Q: Which surface of the target does this binder cover? The target is a flavodoxin-like domain-containing protein from Lactobacillaceae, and the binder is a minibinder of 88 residues.
Target sequence: MKILITYTSMTGRNEKIAKYLADYLEKNDADVALEQIIDTDAYELSEYDAVIVDTYTYNDGEVPEEAQDFYEDLADVDLERTKFTVLGSSSKGHIHFGRAVDYFTMRLNSSNGEQVADSVKIDQDPDEDDLKRVRTLGDYVMKSLK
Starting binder sequence: GKSESEKIKEELEEGVLILMKELRKIKSDDSSVKEKKRKLWEALEKFMKFMDKVEDSEDEEIIEELEEIFEELKEELEEIKKEAKKEQ

Predicted complex (target, then binder):
């Protein structure tokens, strides 16, 4: 069972969350690929059993610039056999907290993906409750594949 | 102080998030239901982008348009729920 975690990170915060989740899933016997979104080809997502997108939110609620091509390409792919979920860290001090998580969630659903966990929005650095939510998200992904 | 238009937009944004959760929970193997769900996901995305684009507007006609579109999205969700129930 192959899982892709693809992330984008400005301050390293989302990279750390993605690495935490990858380590957690690997310790639970998943085969995990970890990539930056700028290096991820949307047309190859169907090669994975599950795809996890980990994104910050840019500016006034926008998908990050380096993720725009990936986000746009998702509209042209069919993910009917692919399970997914989305998470990310941003700031509640900005308008539209975690909006990029919502945009990716809506896009992946309209690309026929199966959402297998509630999305997780984290304010800045994750605390222990946030890390528990990340682990729970990972558990739902694993359960969906067994 | 938030303006009335800001309060309405905040309520609509919360409403979209609720619709997303409800739409996700509808399970069906019926191709017609699956296609209607896919189209509603597209409509929710377009609506959220429209709301974000007009974030600073106080134009009453724009606010009324947002409320009307949201009611249409709710009606489509209820129609999908009814159709999915027939298949069970």
């Amino acid at each position: 069972m192959k899982i892709l975690i693809t992330y984008t990170s400005m301050t390293g915060r989302n990279e750390k969350i993605a690495k935490y989740l990858a380590d957690y899933l690997e310790k639970n016997d998943a085969d995990v690929a970890l990539e930056q979104i700028i290096d991820t080809d949307a047309y190859e997502l169907s090669e994975y059993d599950a795809v996890i997108v980990d994104t910050y939110t840019y500016n006034d609620g926008e998908v990050p610039e380096e993720a725009q091509d990936f986000y746009e390409d998702l509209a042209d792919v069919d993910l009917e056999r692919t399970k997914f979920t989305v998470l990310g860290s941003s700031s509640k001090g900005h308008i539209h907290f975690g909006r990029a998580v919502d945009y990716f969630t809506m896009r992946l659903n309209s690309s026929n993906g199966e959402q297998v966990a509630d999305s997780v929005k984290i304010d800045q650095d994750p605390d222990e409750d946030d890390l528990k939510r990340v682990r729970t998200l990972g558990d739902y992904v694993m359960k969906s594949l067994k | 102080g938030k303006s009335e238009s800001e309060k309405i937009k905040e309520e609509l944004e919360e409403g979209v998030l609720i619709l997303m959760k409800e739409l996700r929970k509808i399970k069906s193997d019926d191709s017609s239901v699956k296609e209607k769900k896919r189209k509603l996901w597209e409509a929710l995305e377009k609506f959220m982008k429209f709301m974000d684009k007009v974030e600073d507007s106080e134009d009453e006609e724009i606010i009324e348009e947002l409320e009307e579109i949201f009611e249409e999205l709710k009606e489509e969700l209820e129609e999908i729920k009814k159709e999915a129930k027939k298949e069970q």

A: It covers one long helix of the target and the loops beside it. That helix offers R99, Y103, T105, M106, R107, N109 and S110, a mixture of positive charge, aromatic surface and greasy surface. Y71 lies on a neighbouring helix, H96 on a loop at one end, and Q115, A117 and D118 on a loop at the other. The binder answers with its first two helices. On helix 1, M20 packs against target T105 and M106, while R24 pairs with target D118. On helix 2, W41 and M48 rest on the target helix, E45 pairs with target R107, and D52 pairs with target R99. All of this is computed: the structures are models, each effect is a model's estimate of interface quality, and no experiment has confirmed any of it.

Q: The first variant carries K49F, on helix 2, and E55H, on the loop after it. What happens?

A: The predicted effect is positive, and both substitutions enter the parent sequence. K49 hydrogen-bonds to target Y71, packs on Y71 and Y103, and sits close to R107, which has the same charge. F49 gives up Y71 but still packs on Y103, and the hydrogen bond from its backbone to Y103 remains. At 55, a slight touch on target I95 and H96 becomes real packing. Removing a positive charge from beside R107 probably helps, though the two substitutions are not separated.

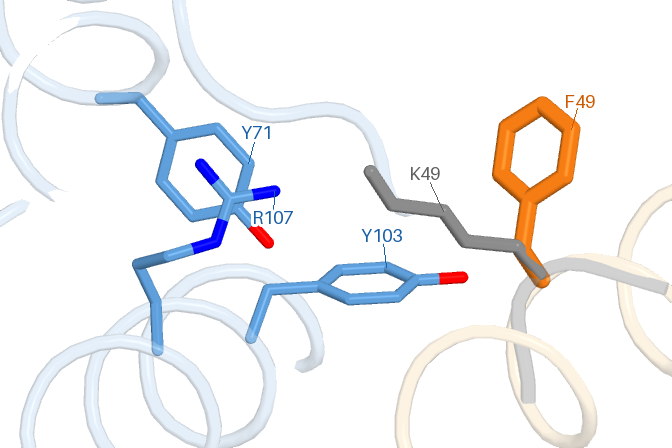
Close-up of K49F, with the old side chain gray, the new one orange, and target residues Y71, Y103 and R107 blue. Dashes in these pictures mark polar contacts in a single prediction; the text counts only contacts that most of the models share.

Q: Next come three leucines: M20L and R24L on helix 1, and D52L on helix 2. How does this variant fare?

A: It is expected to hurt badly, so the parent sequence stays as it is. In the parent, M20 packs on target T105 and M106, R24 bonds to the backbone of Q115 and pairs with D118, and D52 pairs with R99, bonds to Y103 and packs on H96. The model finds no dependable placement for the variant, so its new contacts cannot be read. A likely contributor is D52L, since leucine has no charge to offer R99, but the three changes arrive together.

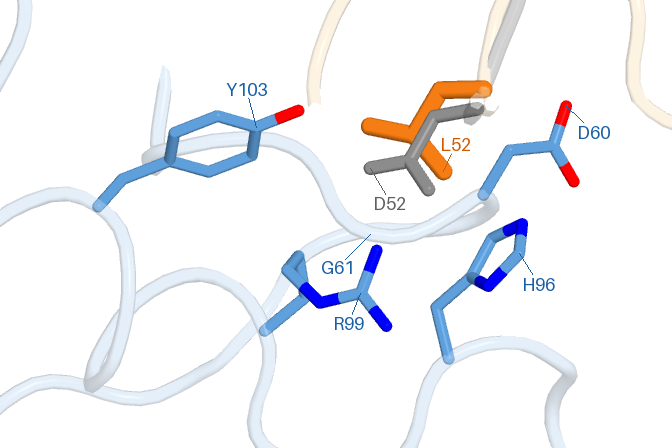
Close-up of D52L laid onto the earlier design's pose, with target residues D60, G61, H96, R99 and Y103.

Q: What about R24H on helix 1 together with M48Q and F49K on helix 2?

A: The predicted effect is strongly negative, and none of the three is kept. Here too the binder cannot be placed reliably, so only the parent's contacts are known: R24 with target Q115 and D118, M48 packed on R99, Y103 and M106, and F49 on Y103. F49K restores a positive charge near R107, which may contribute. It is unlikely to be the whole story, because the starting design also has K49.

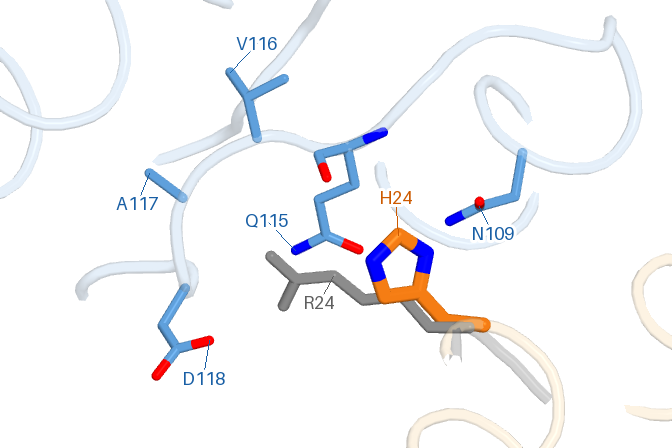
Close-up of R24H laid onto the earlier design's pose, with target residues N109, Q115, V116, A117 and D118.

Q: The next variant puts isoleucine at three places on helix 2: L44I, E45I and M48I. What is its effect?

A: It is expected to hurt, and the parent sequence is unchanged. I45 still packs on target Y103, M106 and R107, but the hydrogen bond to Y71 and the salt bridge with R107 are gone. I48 keeps R99 and M106 and loses Y103, while position 44 only grazes M106 either way. Binder E42 picks up a salt bridge with R107, apparently without making up the difference. The simplest inference is that an uncharged side chain at 45 serves R107 poorly, though M48I may share the blame.

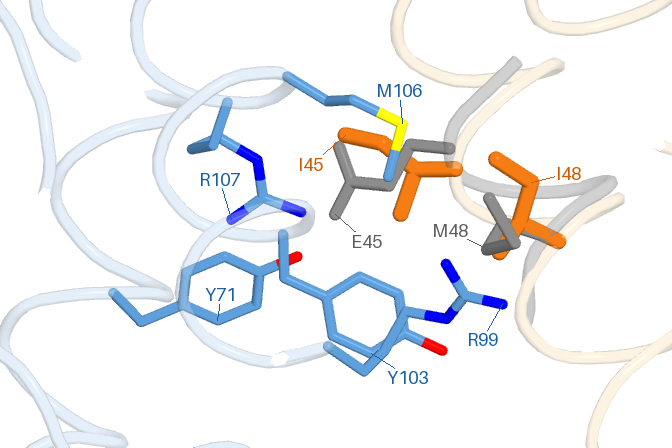
Close-up of E45I and M48I, with target residues Y71, R99, Y103, M106 and R107.

Q: Now E13Q and R24Y on helix 1, with W41Y on helix 2. Does this combination matter?

A: Yes, the predicted effect is positive, and all three join the parent sequence. Y24 gives up the salt bridge of R24 but packs on target Q115, A117 and D118, and hydrogen-bonds to both D118 and its backbone. Y41 keeps the packing of W41 on M106, N109 and S110, and position 13 touches H96 and R99 only lightly before and after. Nearby, L17 and M20 now pack on D102, and K21 on D118. Tyrosine's ring and hydroxyl together plausibly suit the D118 loop, but no variant tests R24Y alone.

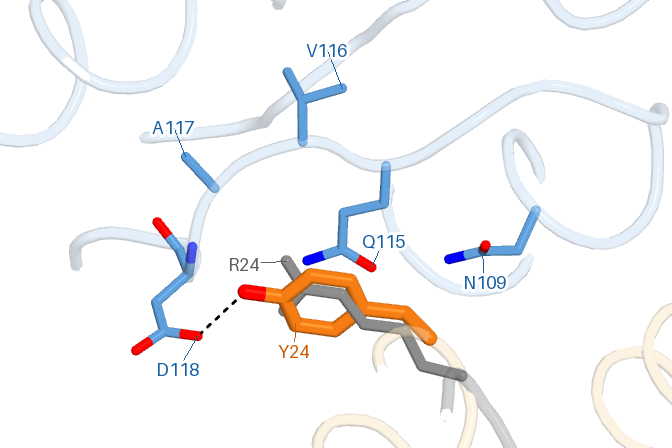
Close-up of R24Y, with target residues N109, Q115, V116, A117 and D118.

Q: What do I18E, on helix 1, and F47G, on helix 2, do?

A: Almost nothing: the predicted effect is neutral, and neither is adopted. Both positions lack steady contact with the target, before and after, which fits the result. Some contacts elsewhere shift, with Y24 exchanging its hydrogen bonds to target D118 for one to the backbone of A117, yet the overall prediction holds.

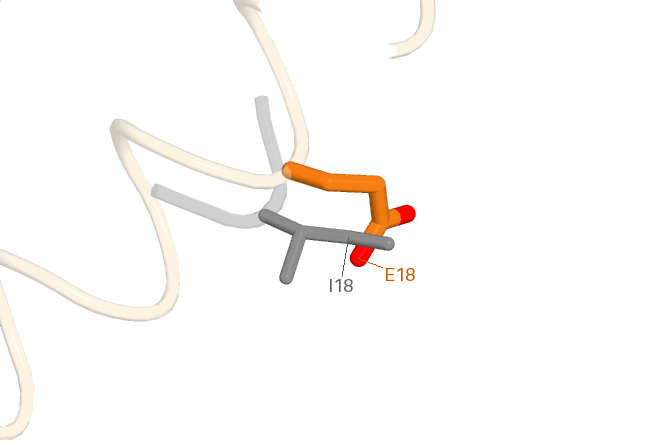
Close-up of I18E, where no target residue is close enough to be drawn.

Q: Consider Y41F with D52R, both on helix 2. What is predicted?

A: A large loss, so the parent sequence stands. F41 packs on the same target residues as Y41: M106, N109 and S110. R52, by contrast, loses the salt bridge with R99, the hydrogen bond to Y103 and the packing on H96, and lies against target E62 instead. Arginine has the same charge as R99, so it cannot replace aspartate there. That makes D52R the likelier culprit, although the missing hydroxyl at 41 is not ruled out.

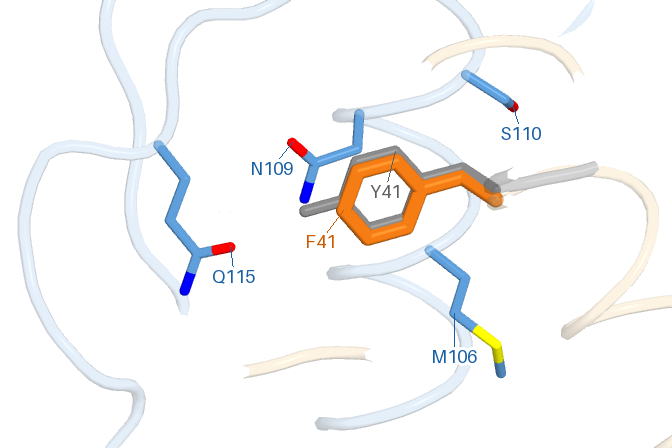
Close-up of Y41F, with target residues M106, N109, S110 and Q115.

Q: The next variant combines E42K and E45I, again on helix 2. Where does it land?

A: Far below the parent sequence, which is kept. K42 packs on target S110, where E42 makes only slight contact. I45 still packs on M106 and R107 but loses Y103, the hydrogen bond to Y71 and the salt bridge with R107. Further along, K25 also drops its salt bridge with D118. Taking negative charge away from the neighbourhood of R107 is a reasonable explanation, and both substitutions do so.

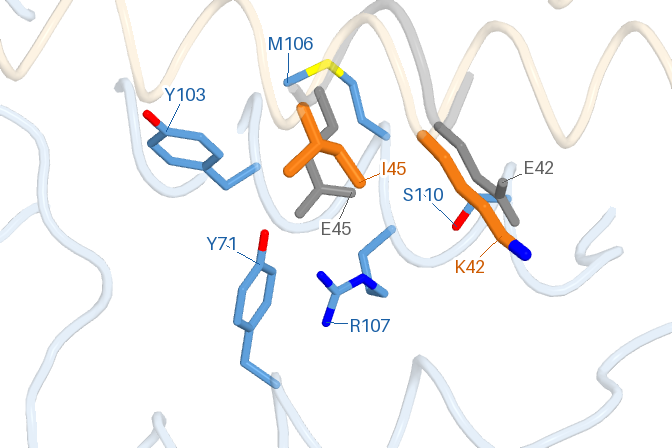
Close-up of E45I and E42K, with target residues Y71, Y103, M106, R107 and S110.

Q: How about two histidines, L17H on helix 1 and R38H on helix 2?

A: This variant is expected to hurt, and the parent sequence remains. The contacts do not make the reason obvious. H17 replaces packing on target D102 with a hydrogen bond to it, and H38 matches R38 in packing on S110 and N112 and bonding to N112. Y24 loses its hydrogen bonds to D118, but the same loss accompanies the neutral I18E and F47G variant, so it is a weak explanation.

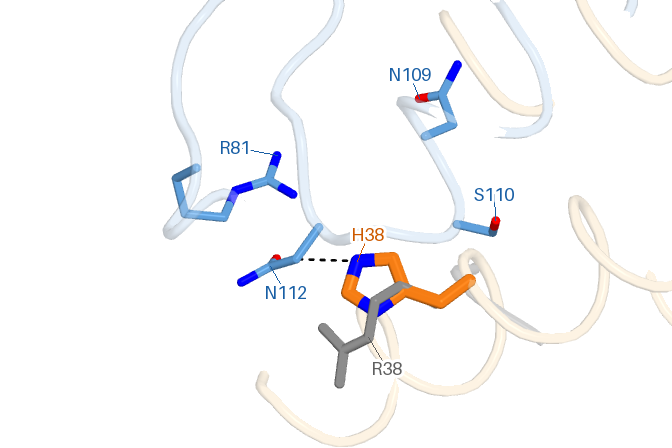
Close-up of R38H, with target residues R81, N109, S110 and N112.

Q: And E4P on helix 1, with E61A and L66G on helix 3?

A: The predicted effect is negligible, and the parent sequence is retained. None of these positions has steady contact with the target in either version. A few packing contacts change elsewhere, including the loss of K21 from target D118, with no net consequence. That says little about folding or stability, where proline and glycine in helices can be costly.

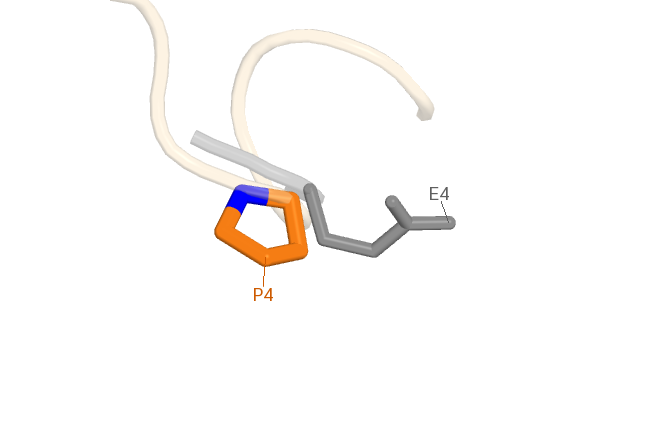
Close-up of E4P, where no target residue is close enough to be drawn.

Q: What follows from E58T, on the loop before helix 3, and E64K, on that helix?

A: No real change is expected, and neither substitution is carried forward. Both side chains are away from the target before and after. The one difference listed at the interface is that R38 no longer packs on target N112. Even reversing a charge, as E64K does, appears to matter little at this distance.

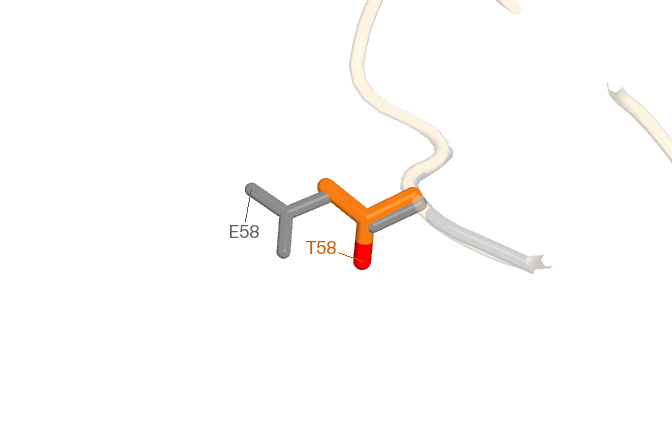
Close-up of E58T, where no target residue is close enough to be drawn.

Q: The next variant has K21R on helix 1, K27H on the following loop and Y41M on helix 2. What is the verdict?

A: The predicted effect is strongly negative, and the parent sequence is unchanged. M41 still packs on target M106 and N109 but loses S110. R21 keeps the positive charge yet only brushes D118, and H27 loses a slight contact with E114 and Q115. Methionine has neither the ring nor the hydroxyl of tyrosine, which may be why it serves less well at 41, but the other two substitutions could contribute.

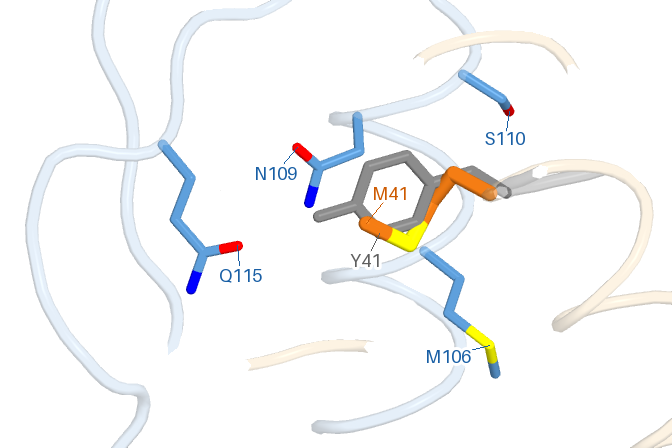
Close-up of Y41M, with target residues M106, N109, S110 and Q115.

Q: What if K25S, on helix 1, joins K34V and L44G on helix 2?

A: That is expected to hurt, so all three are dropped. S25 makes no steady contact, whereas K25 forms a salt bridge with target D118. V34 packs on R81 more firmly than K34 does, and position 44 still only skims M106. Y24 also loses its hydrogen bond to the D118 side of the loop, and D52 its packing on H96. Serine carries no charge to pair with D118, a plausible cause, though the glycine in helix 2 is another candidate.

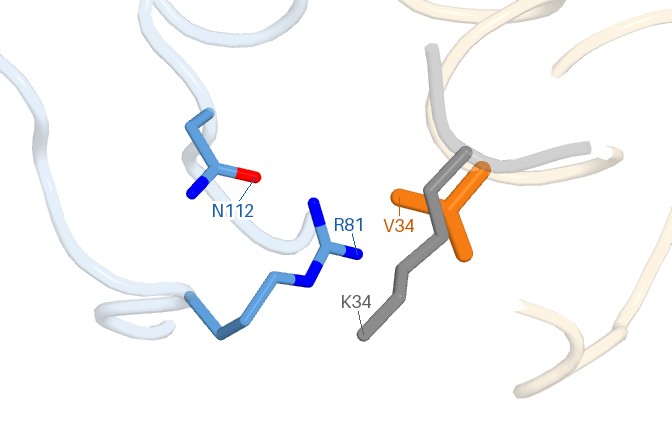
Close-up of K34V, with target residues R81 and N112.

Q: Now R38L and E45M on helix 2, plus H55K on the loop. How does that turn out?

A: Much worse by prediction, and the parent sequence is kept. The model offers no trustworthy arrangement, so the new contacts are unknown. At stake are R38 with target S110 and N112, E45 with Y71, Y103, M106 and R107, and H55 with I95 and H96. Methionine at 45 cannot pair with R107, which probably counts against it, but the share of each substitution is unresolved.

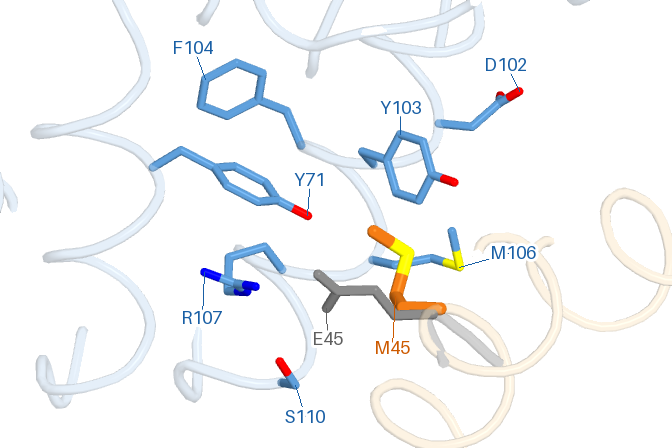
Close-up of E45M laid onto the earlier design's pose, with target residues Y71, D102, Y103, F104, M106, R107 and S110.

Q: What becomes of the interface with M48D and F49V on helix 2 and H55I on the loop?

A: It is expected to suffer badly, and the parent sequence stays. D48 gains a salt bridge with target R99 and a hydrogen bond to Y103, but no longer packs on M106. V49 packs on Y103 while losing its backbone hydrogen bond there, and I55 loses I95 and H96 altogether. A charged side chain is probably a poor substitute for methionine against M106, even with a new salt bridge, though three changes overlap.

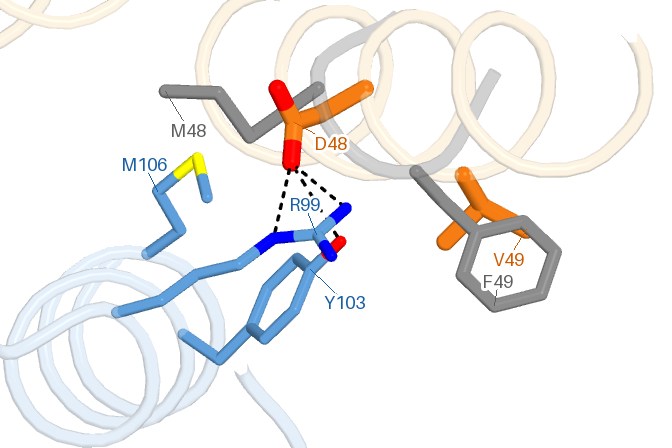
Close-up of M48D and F49V, with target residues R99, Y103 and M106.

Q: And M20Q on helix 1 with E45D and F49L on helix 2?

A: The predicted effect is strongly negative, and none is adopted. Q20 loses target D102 but packs on T105 and M106 and bonds to the backbone of M106. D45 keeps the salt bridge with R107, yet loses the hydrogen bond to Y71 and the packing on Y103 and M106. L49 loses the backbone hydrogen bond to Y103. Aspartate is shorter than glutamate, which may explain the narrower reach at 45. The other two changes may also matter.

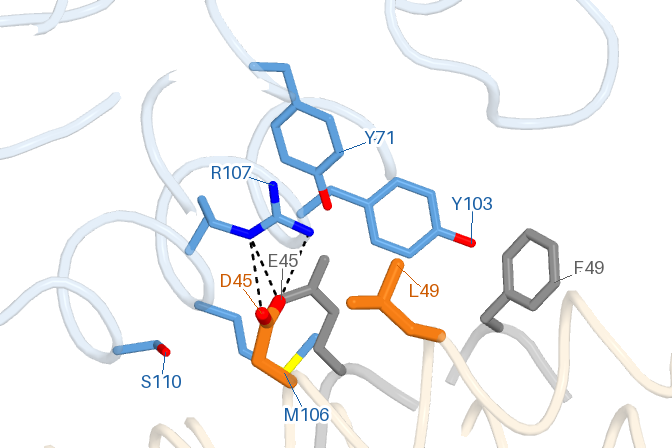
Close-up of E45D and F49L, with target residues Y71, Y103, M106, R107 and S110.

Q: With every variant compared, which sequence stands best?

A: The parent sequence that combines E13Q, R24Y, W41Y, K49F and E55H. It is predicted to be far better than the starting design.
Best binder sequence: GKSESEKIKEELQEGVLILMKELYKIKSDDSSVKEKKRKLYEALEKFMFFMDKVHDSEDEEIIEELEEIFEELKEELEEIKKEAKKEQ

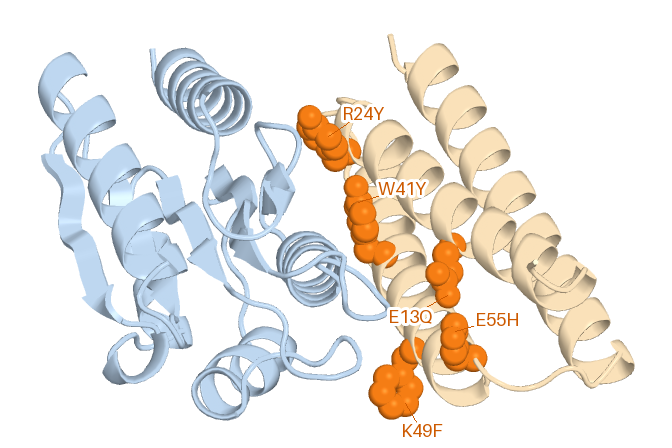
The whole final complex, with the target pale blue, the binder pale orange, and the side chains that differ from the start shown as orange spheres.

Q: What, then, does this target want from a binder?

A: The predictions favor negative charge facing the target's arginines. Position 45 favors glutamate, which reaches R107, Y71, Y103 and M106 together; isoleucine, methionine and aspartate all appear there only in losing variants. Position 52 favors aspartate for R99, and leucine and arginine both coincide with large losses. Between them, 48 favors methionine over glutamine, isoleucine or aspartate, and 49 favors phenylalanine over lysine, valine or leucine. Position 41 favors a tyrosine against M106, N109 and S110.

At the D118 loop, tyrosine at 24 and lysine at 25 look like the best-supported choices, and M20 is best left in place on the target helix. Histidine at 55 suits I95 and H96. The things to avoid are positive charge near R99 or R107, and greasy replacements for E45 or D52. Positions without target contact, such as 18, 47, 58 and 64, tolerate change in these predictions. Most of these substitutions are tried in company, so each preference is a well-founded guess rather than an isolated effect.